# Mutating an antibody Fv against a bacterial nucleotidyltransferase

Target, a bacterial nucleotidyltransferase: MTKQEAVLRQMSRAVVRLGDALAQEETEFMRDSAIQRFEFTLDLAWKAVKALLQGKGIACYSPKDCFREAYQQGWIDYDEYWLEMVDLRNLTVHTYKDELARKVYAELPQCLTHLQSLLKSLEHEIQKPPSAANA

Starting Fv: VH: QVQLQQPGAELVRPGASVKLSCKASGYTFDRAVINWFKQRPDQGLEWIGRINPLTEITHYNQKFKDKAILTVDRSSSTAYMQLSSLTSEDSAVYYCTRSPIGTPIDDRKIYWGQGTSVTVSS VL: DVVMTQTPLSLPVSLGDQASISCRSSQTMLNRVEANQLHWYLQKPGQSPKLLIYKASERKSGVPDRFSGSGSGTDFTLKISRVEAEDLGVYFCSQKFDYTYTFGGGTKLEIK

Predicted starting complex, target first:
């Protein structure tokens, strides 16, 4: 299993777990759980992008930078929400405030849709014709 | 039926401040960003900045970061731009626009307000 | 920062003429797909800008087929095959990158 495959498998599990949390009835506990899973999933998403870019000899150094490079590769559409999700993720350190937690939680279904789309694109990208790799 | 209502005109004095309003209707205010633009008669459009009403996070054109402050009042679905230390260079038409969040960039989904004509005169 | 250079600044025409407006970006969009993030607007007196062409070549619904956009990379062109009176006004190209909007200086399409 390559580094890229390992990170992408982790991202796939995180996306499923975020979806599971969002499928539950909204309570304070489930809101906190979903937000935490979003943080983890977004972190894995840009690290997965970074890992695949490294395989192409391309570097990225921040979450926003990595999502811009993902757009350059055609892995995602040009959509400001990728950058908004990074801002949202950075805001989550303040979700001990119940009002903010509810606002962040309201965004998570749309975040999930984006993350699922990225996962699908990255899974497609690693399905390459055999070369020096273990096809 | 997206609508952005802006006052038609504002007359202000040099050195003062003005707070321009942009009242939104026909969509979920927290689910779209508001951008602001400046247009002088002989100069094209300039982007001033944007605000996400949900997070209140702003991004500014560096040219305007010391001139403009963007805020929202979610209870009234209204976005505001405060312009400070006004000079004749600030006389312009100011537009607000609404763009949906979470879709690929699509200028077809941008809605423009009517614009507010700001005149700075002594 | 990205600078959008439009030419010409004024384009006098007779009705029925073909018109061509150029827009050049100071910076190549970061990939081949980004070259299509150039948009064209028409602004008539007293009105806000109205979108005509998005993604360099796609006509917005309701825009007549006499309008066409082309180009990629840094060089883009808007053509009007047969100018009509309703086409008069100021044309702007625009790009958006990383929240930032940049507009060309405008091209006034006017009767000779």
């Amino acid at each position: 299993m390559t580094k890229q495959e390992a990170v992408l498998r982790q991202m796939s599990r995180a996306v499923v777990r975020l979806g599971d949390a969002l499928a539950q009835e909204e309570t304070e506990f489930m809101r906190d759980s979903a937000i935490q899973r979003f943080e983890f999933t977004l972190d894995l998403a840009w690290k997965a992008v970074k890992a695949l870019l490294q395989g192409k000899g391309i570097a990225c150094y921040s979450p926003k930078d990595c999502f811009r490079e993902a757009y350059q590769q055609g892995w995602i559409d040009y959509d400001e929400y990728w950058l908004e999700m990074v801002d949202l993720r950075n805001l989550t350190v303040h979700t001990y405030k119940d009002e903010l937690a509810r606002k962040v939680y309201a965004e998570l279904p749309q975040c999930l849709t984006h993350l699922q789309s990225l996962l699908k694109s990255l899974e497609h990208e690693i399905q390459k014709p055999p070369s020096a790799a273990n096809a | 039926q997206v609508q952005l209502q802006q006052p038609g005109a504002e007359l202000v004095r040099p050195g003062a401040s003005v707070k321009l309003s942009c009242k939104a209707s026909g969509y979920t205010f927290d689910r779209a960003v508001i951008n602001w633009f400046k247009q002088r008669p002989d100069q094209g459009l300039e982007w001033i900045g944007r605000i996400n009403p949900l997070t209140e996070i702003t991004h500014y054109n560096q040219k305007f970061k010391d001139k403009a402050i963007l805020t929202v009042d979610r209870s009234s679905s209204t976005a505001y731009m405060q312009l400070s230390s006004l000079t004749s260079e600030d006389s312009a038409v100011y537009y607000c626009t609404r763009s949906p969040i979470g879709t690929p960039i699509d200028d077809r989904k941008i809605y423009w307000g009517q614009g507010t004509s700001v005149t700075v005169s002594s | 920062d990205v600078v959008m250079t439009q030419t010409p600044l004024s384009l006098p025409v007779s009705l029925g003429d073909q018109a061509s407006i150029s827009c050049r970006s100071s910076q190549t969009m970061l990939n081949r797909v980004e070259a299509n993030q150039l948009h064209w607007y028409l602004q008539k007196p007293g009105q806000s800008p109205k979108l005509l062409i998005y993604k360099a070549s796609e006509r917005k619904s309701g825009v007549p087929d006499r309008f066409s956009g082309s180009g990629s990379g840094t060089d883009f062109t808007l053509k009007i095959s047969r100018v009509e009176a309703e086409d008069l006004g100021v044309y702007f190209c625009s790009q958006k990158f990383d929240y930032t909007y940049t507009f060309g200086g405008g091209t006034k399409l006017e009767i000779k």

All structures and outcomes here were computed, by predicting complexes and comparing their interfaces, and none was measured.

## 1. Positions H:101, L:96, L:98 and L:99

The first mutant combined I to D at position H:101, K to T at L:96, D to Q at L:98 and Y to N at L:99. (H: and L: mark the Fv's heavy and light chains, each numbered sequentially; target residues have no prefix.) H:I101 had packed on Y81, while L:K96 and L:D98 formed salt bridges with E80 and R68, respectively. L:Y99 had touched E80, L83, E84 and D87.

The mutant ranked far lower, and the starting design remained the current lead. It could not be placed reliably on the target. Losing packing and charge pairs together was a plausible cause, but no single mutation could be blamed.

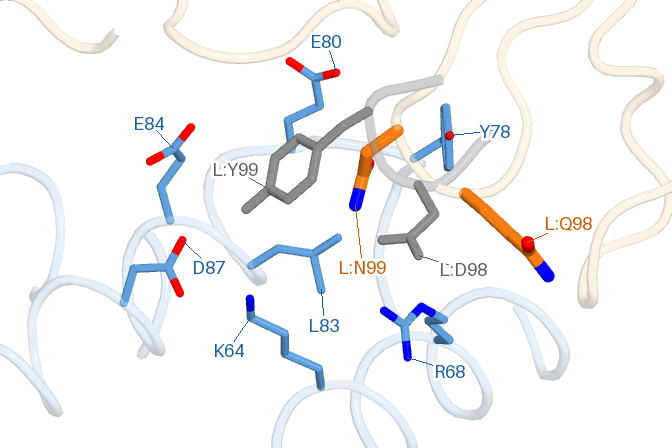
Y to N at L:99 and D to Q at L:98, overlaid on the earlier pose near R68, Y78 and E80, with old side chains gray, new ones orange and target residues blue. These views use one predicted model apiece and draw its polar contacts as dashes; the discussion ignores those that don't recur across predictions.

## 2. Position H:54

Next came L to N at position H:54, where leucine had rested against K103 and E107.

Predicted affinity increased greatly, making this the current lead. H:N54 hydrogen-bonded to E107, H:T55 now packed on E107, and H:E56 gained a salt bridge to K103, although L:K96 lost its bridge to E80. A polar amide probably suited this charged patch better than a hydrophobic side chain.

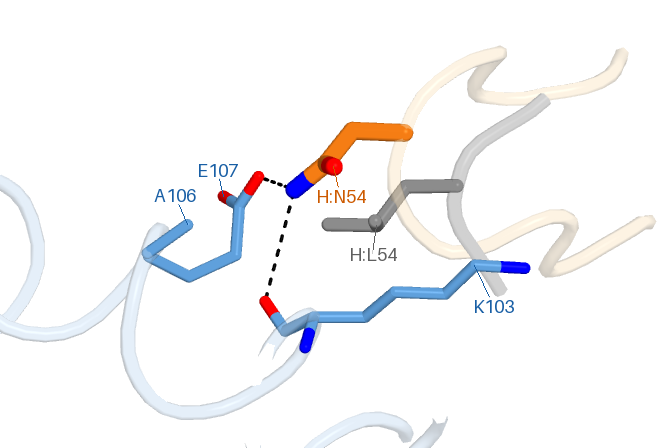
L to N at H:54, with K103, A106 and E107.

## 3. Position H:50

The mutation was R to Y at position H:50. The arginine had packed on E80 and paired with its charge.

This was predicted to weaken binding and was dropped. Tyrosine packed on E84 instead and hydrogen-bonded to it. On so acidic a surface, a neutral contact apparently could not replace a positive charge.

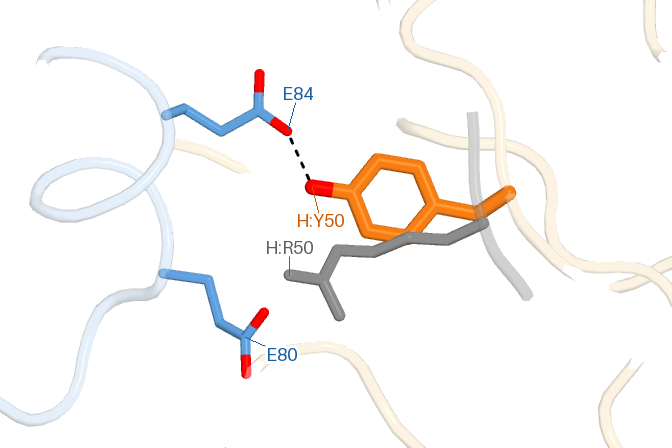
R to Y at H:50, with E80 and E84.

## 4. Positions H:101, H:103, H:105 and L:97

This mutant carried I to L at position H:101, T to S at H:103, I to D at H:105 and F to L at L:97. H:I101 had packed on E80, Y81 and E84, and H:T103 made a backbone hydrogen bond to D79. H:I105 had held Y78 through packing and a backbone-to-backbone bond, while L:F97 only grazed it.

The set ranked far below the current lead and was discarded. The pose shifted: H:L101 kept only Y81, L:L97 met Y71, and H:N52 lost its hydrogen bond to E84. H:S103 and H:D105 preserved their predecessors' contacts. Reduced packing or a charge beside the Y78 ring may have been responsible.

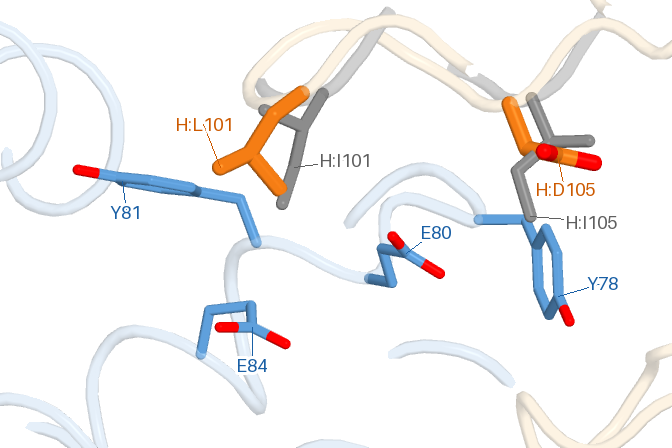
I to L at H:101 and I to D at H:105, with Y78, E80, Y81 and E84.

## 5. Position H:56

E to R at position H:56 replaced a glutamate that formed a salt bridge with K103.

Predicted affinity decreased, so glutamate stayed. The arginine put a positive charge near K103, probably turning attraction into repulsion, and the bond from H:N52 to E84 also disappeared.

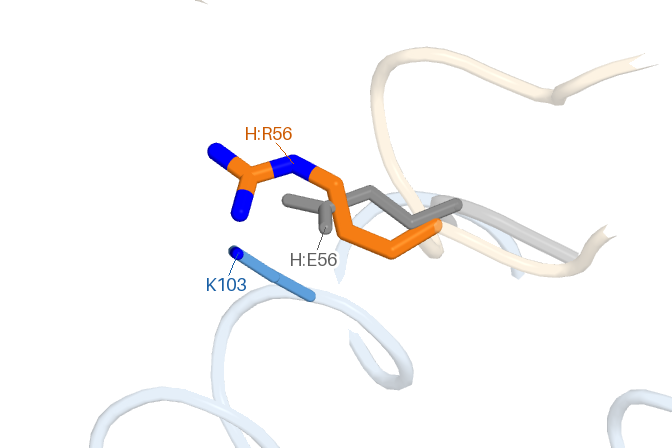
E to R at H:56, with K103.

## 6. Positions H:57, H:105, L:34 and L:37

Here I to K at position H:57 accompanied I to L at H:105, E to S at L:34 and Q to I at L:37. H:I57 had lain against D87, L88 and L91. The other three had packed on Y78, with L:E34 also touching Y71 and hydrogen-bonding to Q72.

The combination was predicted to be severely damaging and was not kept. No dependable pose emerged, so new contacts could not explain it. A lysine against the target's leucines, or disturbed packing around Y78, could have contributed.

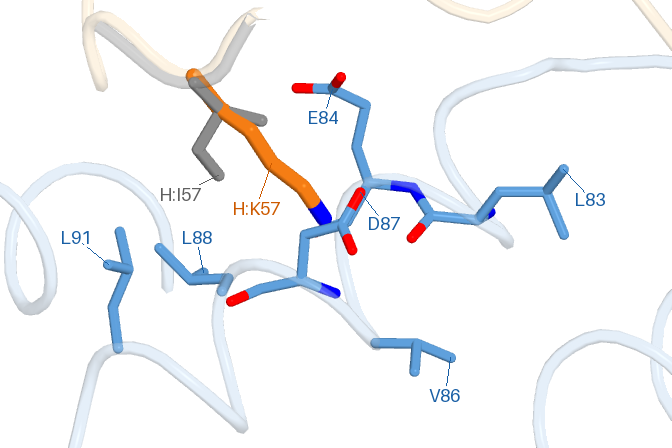
I to K at H:57, overlaid on the earlier pose near D87, L88 and L91.

## 7. Position L:99

This mutant had Y to E at position L:99. The tyrosine had packed along Y78, D79, E80 and L83, with a backbone hydrogen bond to Y78.

It ranked far lower and was set aside. Its placement on the target was uncertain, as in the first mutant, which also lacked this tyrosine. Losing the broad ring probably mattered, and nearby D79 and E80 may have repelled the glutamate.

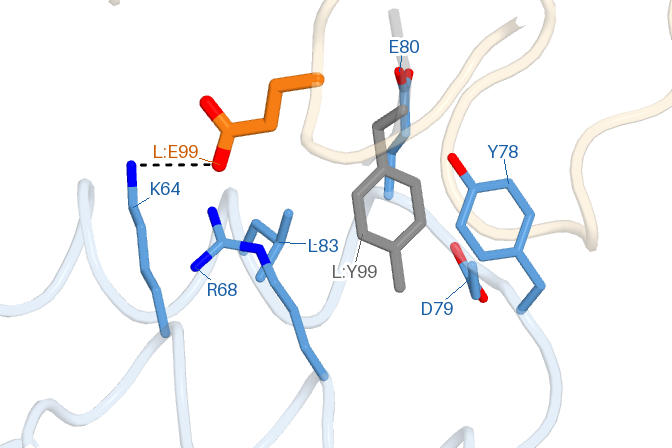
Y to E at L:99, with Y78, D79, E80 and L83.

## 8. Position L:34, alanine

E to A at position L:34 changed the residue that packed on Y71 and Y78 and hydrogen-bonded to Q72.

The mutation was expected to hurt, and the current lead stood. Alanine made no lasting contact, and neighboring L:V33 lost its hold on Q72. The side chain was probably too short to reach the target's tyrosines.

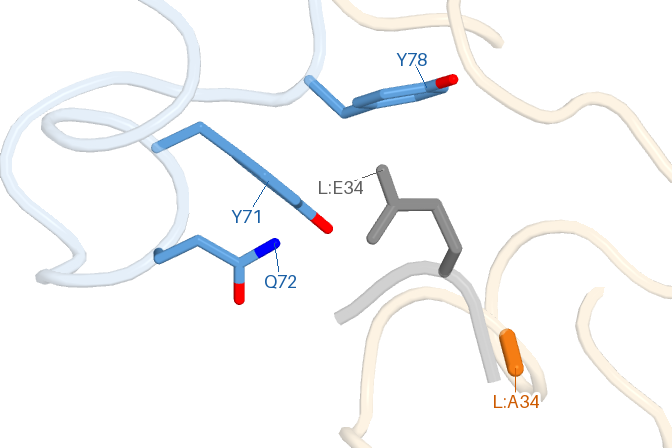
E to A at L:34, with Y71, Q72 and Y78.

## 9. Position L:34, tyrosine

E to Y at position L:34 replaced the same glutamate, the partner of Y71, Q72 and Y78.

This was predicted to be tolerated, ranking about level with the current lead without displacing it. Tyrosine lacked the bond to Q72 but still packed on Y78, amid gains and losses nearby. Set beside the alanine result, this suggested that reach mattered more here than charge.

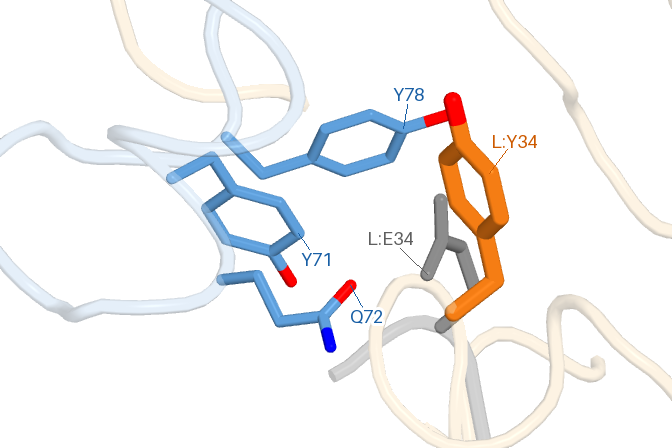
E to Y at L:34, with Y71, Q72 and Y78.

## 10. Position H:102

The next mutation was G to K at position H:102, where glycine made a backbone hydrogen bond to D79.

Predicted affinity decreased sharply, and glycine was retained. Lysine lay against Y81 and Q110, but both it and H:T103 lacked the earlier bonds to D79, and L:E34 let go of Q72 and Y78. The loop may have needed glycine's small size or flexibility to sit closely.

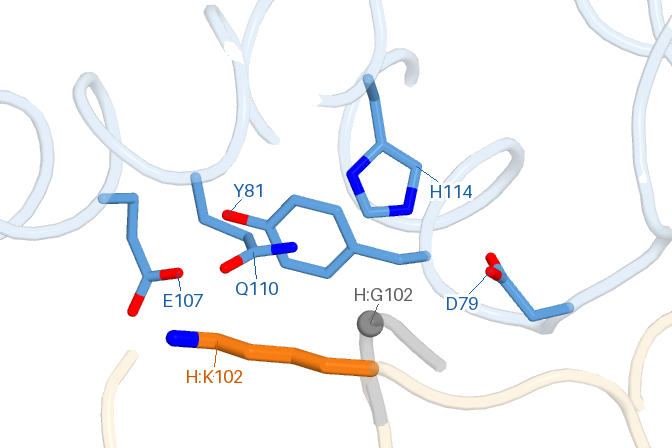
G to K at H:102, with D79, Y81 and Q110.

## 11. Positions H:59, H:103, L:33 and L:96

This mutant joined H to N at position H:59, T to K at H:103, V to L at L:33 and K to W at L:96. H:H59 had hydrogen-bonded to D87, and the H:T103 backbone to D79. L:V33 had contacted Y71 and Q72, and L:K96 had packed on Y78.

Together they were predicted to weaken binding greatly, and the mutant was dropped. H:N59 only brushed E84 and D87, as H:K103 did D79. L:L33 moved to G74, and L:W96 stayed on Y78, but H:I105 lost its backbone bond to that residue. Added bulk may have unseated the loops, though the individual effects could not be separated.

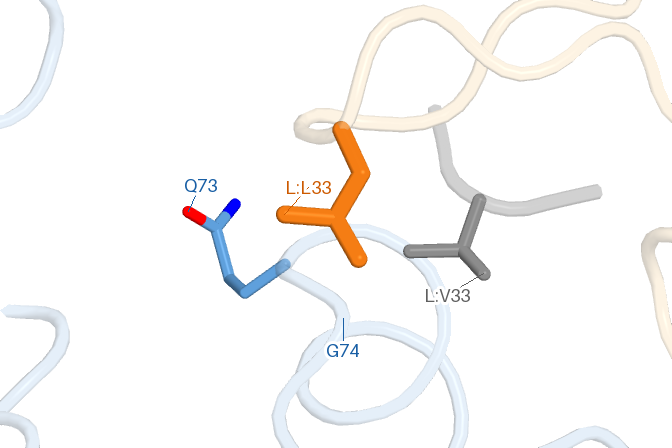
V to L at L:33, with Q73 and G74 and the old binder overlaid on the new pose.

## 12. Position H:99

S to R at position H:99 altered a serine that had no consistent contact with the target.

The mutant ranked higher and became the current lead. H:R99 formed a salt bridge with E80, its long, positive side chain apparently spanning a gap that serine could not.

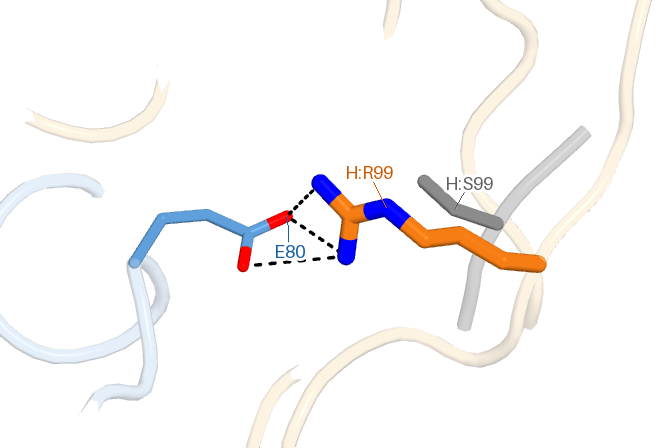
S to R at H:99, with E80.

## 13. Positions H:55, H:103, L:33 and L:36

T to V at position H:55 came with T to S at H:103, V to L at L:33 and N to D at L:36. In the current lead, H:T55 packed on E107 and H:T103 just reached D://79, while neither light-chain residue made a stable contact.

The set was predicted to strengthen binding, and all four mutations entered the current lead. H:V55 packed on L88, K103 and E107, H:S103 made a backbone hydrogen bond to D79, and L:L33 touched Q72. L:D36 found no steady partner, while H:N52 gained a bond to E107. Better packing may have helped, but no mutation was tested alone. The H:103 and L:33 mutations had each appeared in much lower-ranking mutants, so the accompanying changes seemed to matter.

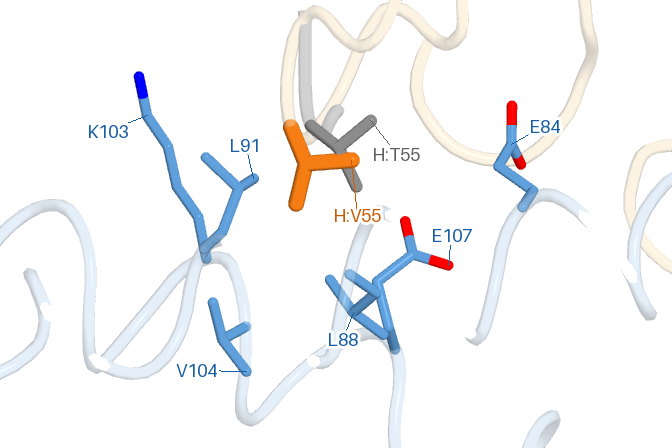
T to V at H:55, with L88, K103 and E107.

## 14. Position L:33

L to N at position L:33 exchanged the leucine that rested on Q72.

Predicted affinity was essentially unchanged, and leucine stayed. Asparagine only skimmed Y71, while L:R32 gained a hydrogen bond to the I76 backbone. Either the leucine's contact contributed little or the new bond compensated.

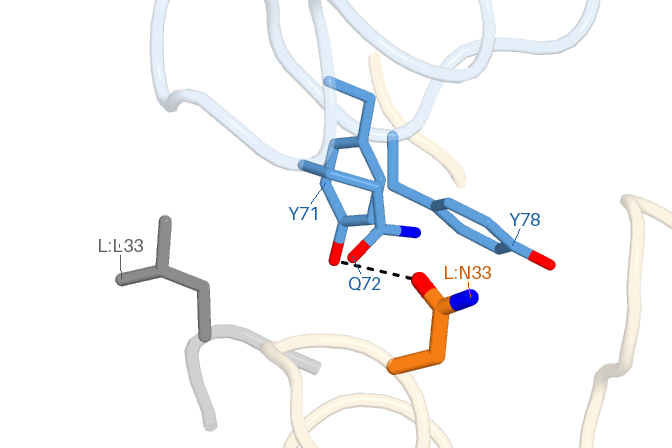
L to N at L:33, with Y71, Q72 and Y78 and the old binder overlaid on the new pose.

## What the predictions favored

Mutant 13 was the best overall, ranking far higher than the start, with a confidently predicted interface. It carried H:N54, H:V55, H:R99, H:S103, L:L33 and L:D36.

Final Fv: VH: QVQLQQPGAELVRPGASVKLSCKASGYTFDRAVINWFKQRPDQGLEWIGRINPNVEITHYNQKFKDKAILTVDRSSSTAYMQLSSLTSEDSAVYYCTRRPIGSPIDDRKIYWGQGTSVTVSS VL: DVVMTQTPLSLPVSLGDQASISCRSSQTMLNRLEADQLHWYLQKPGQSPKLLIYKASERKSGVPDRFSGSGSGTDFTLKISRVEAEDLGVYFCSQKFDYTYTFGGGTKLEIK

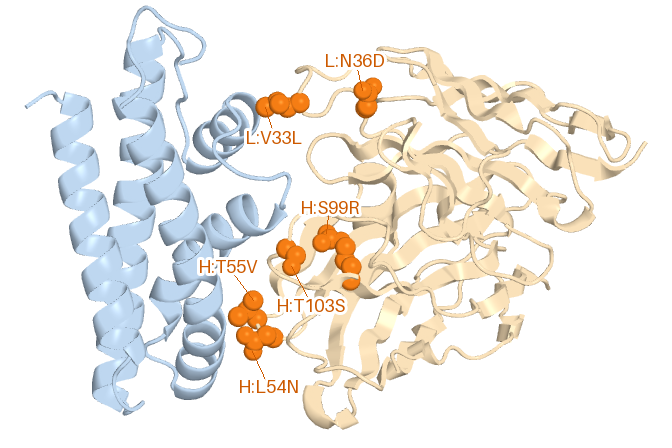
The final complex, with the target pale blue, the binder pale orange and side chains that differ from the start as orange spheres.

The predictions favored a binder that matched the target's local charges: arginines at H:50 and H:99 beside E80, glutamate at H:56 opposite K103, and a polar amide at H:54 for E107. L:D98 also paired with R68, though it was never changed alone.

Around Y78 to L83, they favored the aromatic ring of L:Y99 and a closely fitting heavy-chain loop, with glycine at H:102 and backbone bonds from H:103 and H:105. Hydrophobic residues at H:55, H:57, H:101 and H:105 supplied packing, although the evidence for them came from combined mutations. L:33 and L:34 were more permissive.

The changes to avoid, by these predictions, were placing like charges together, removing the H:50 charge or the L:99 ring, putting a long side chain at H:102 and trimming L:34 to alanine.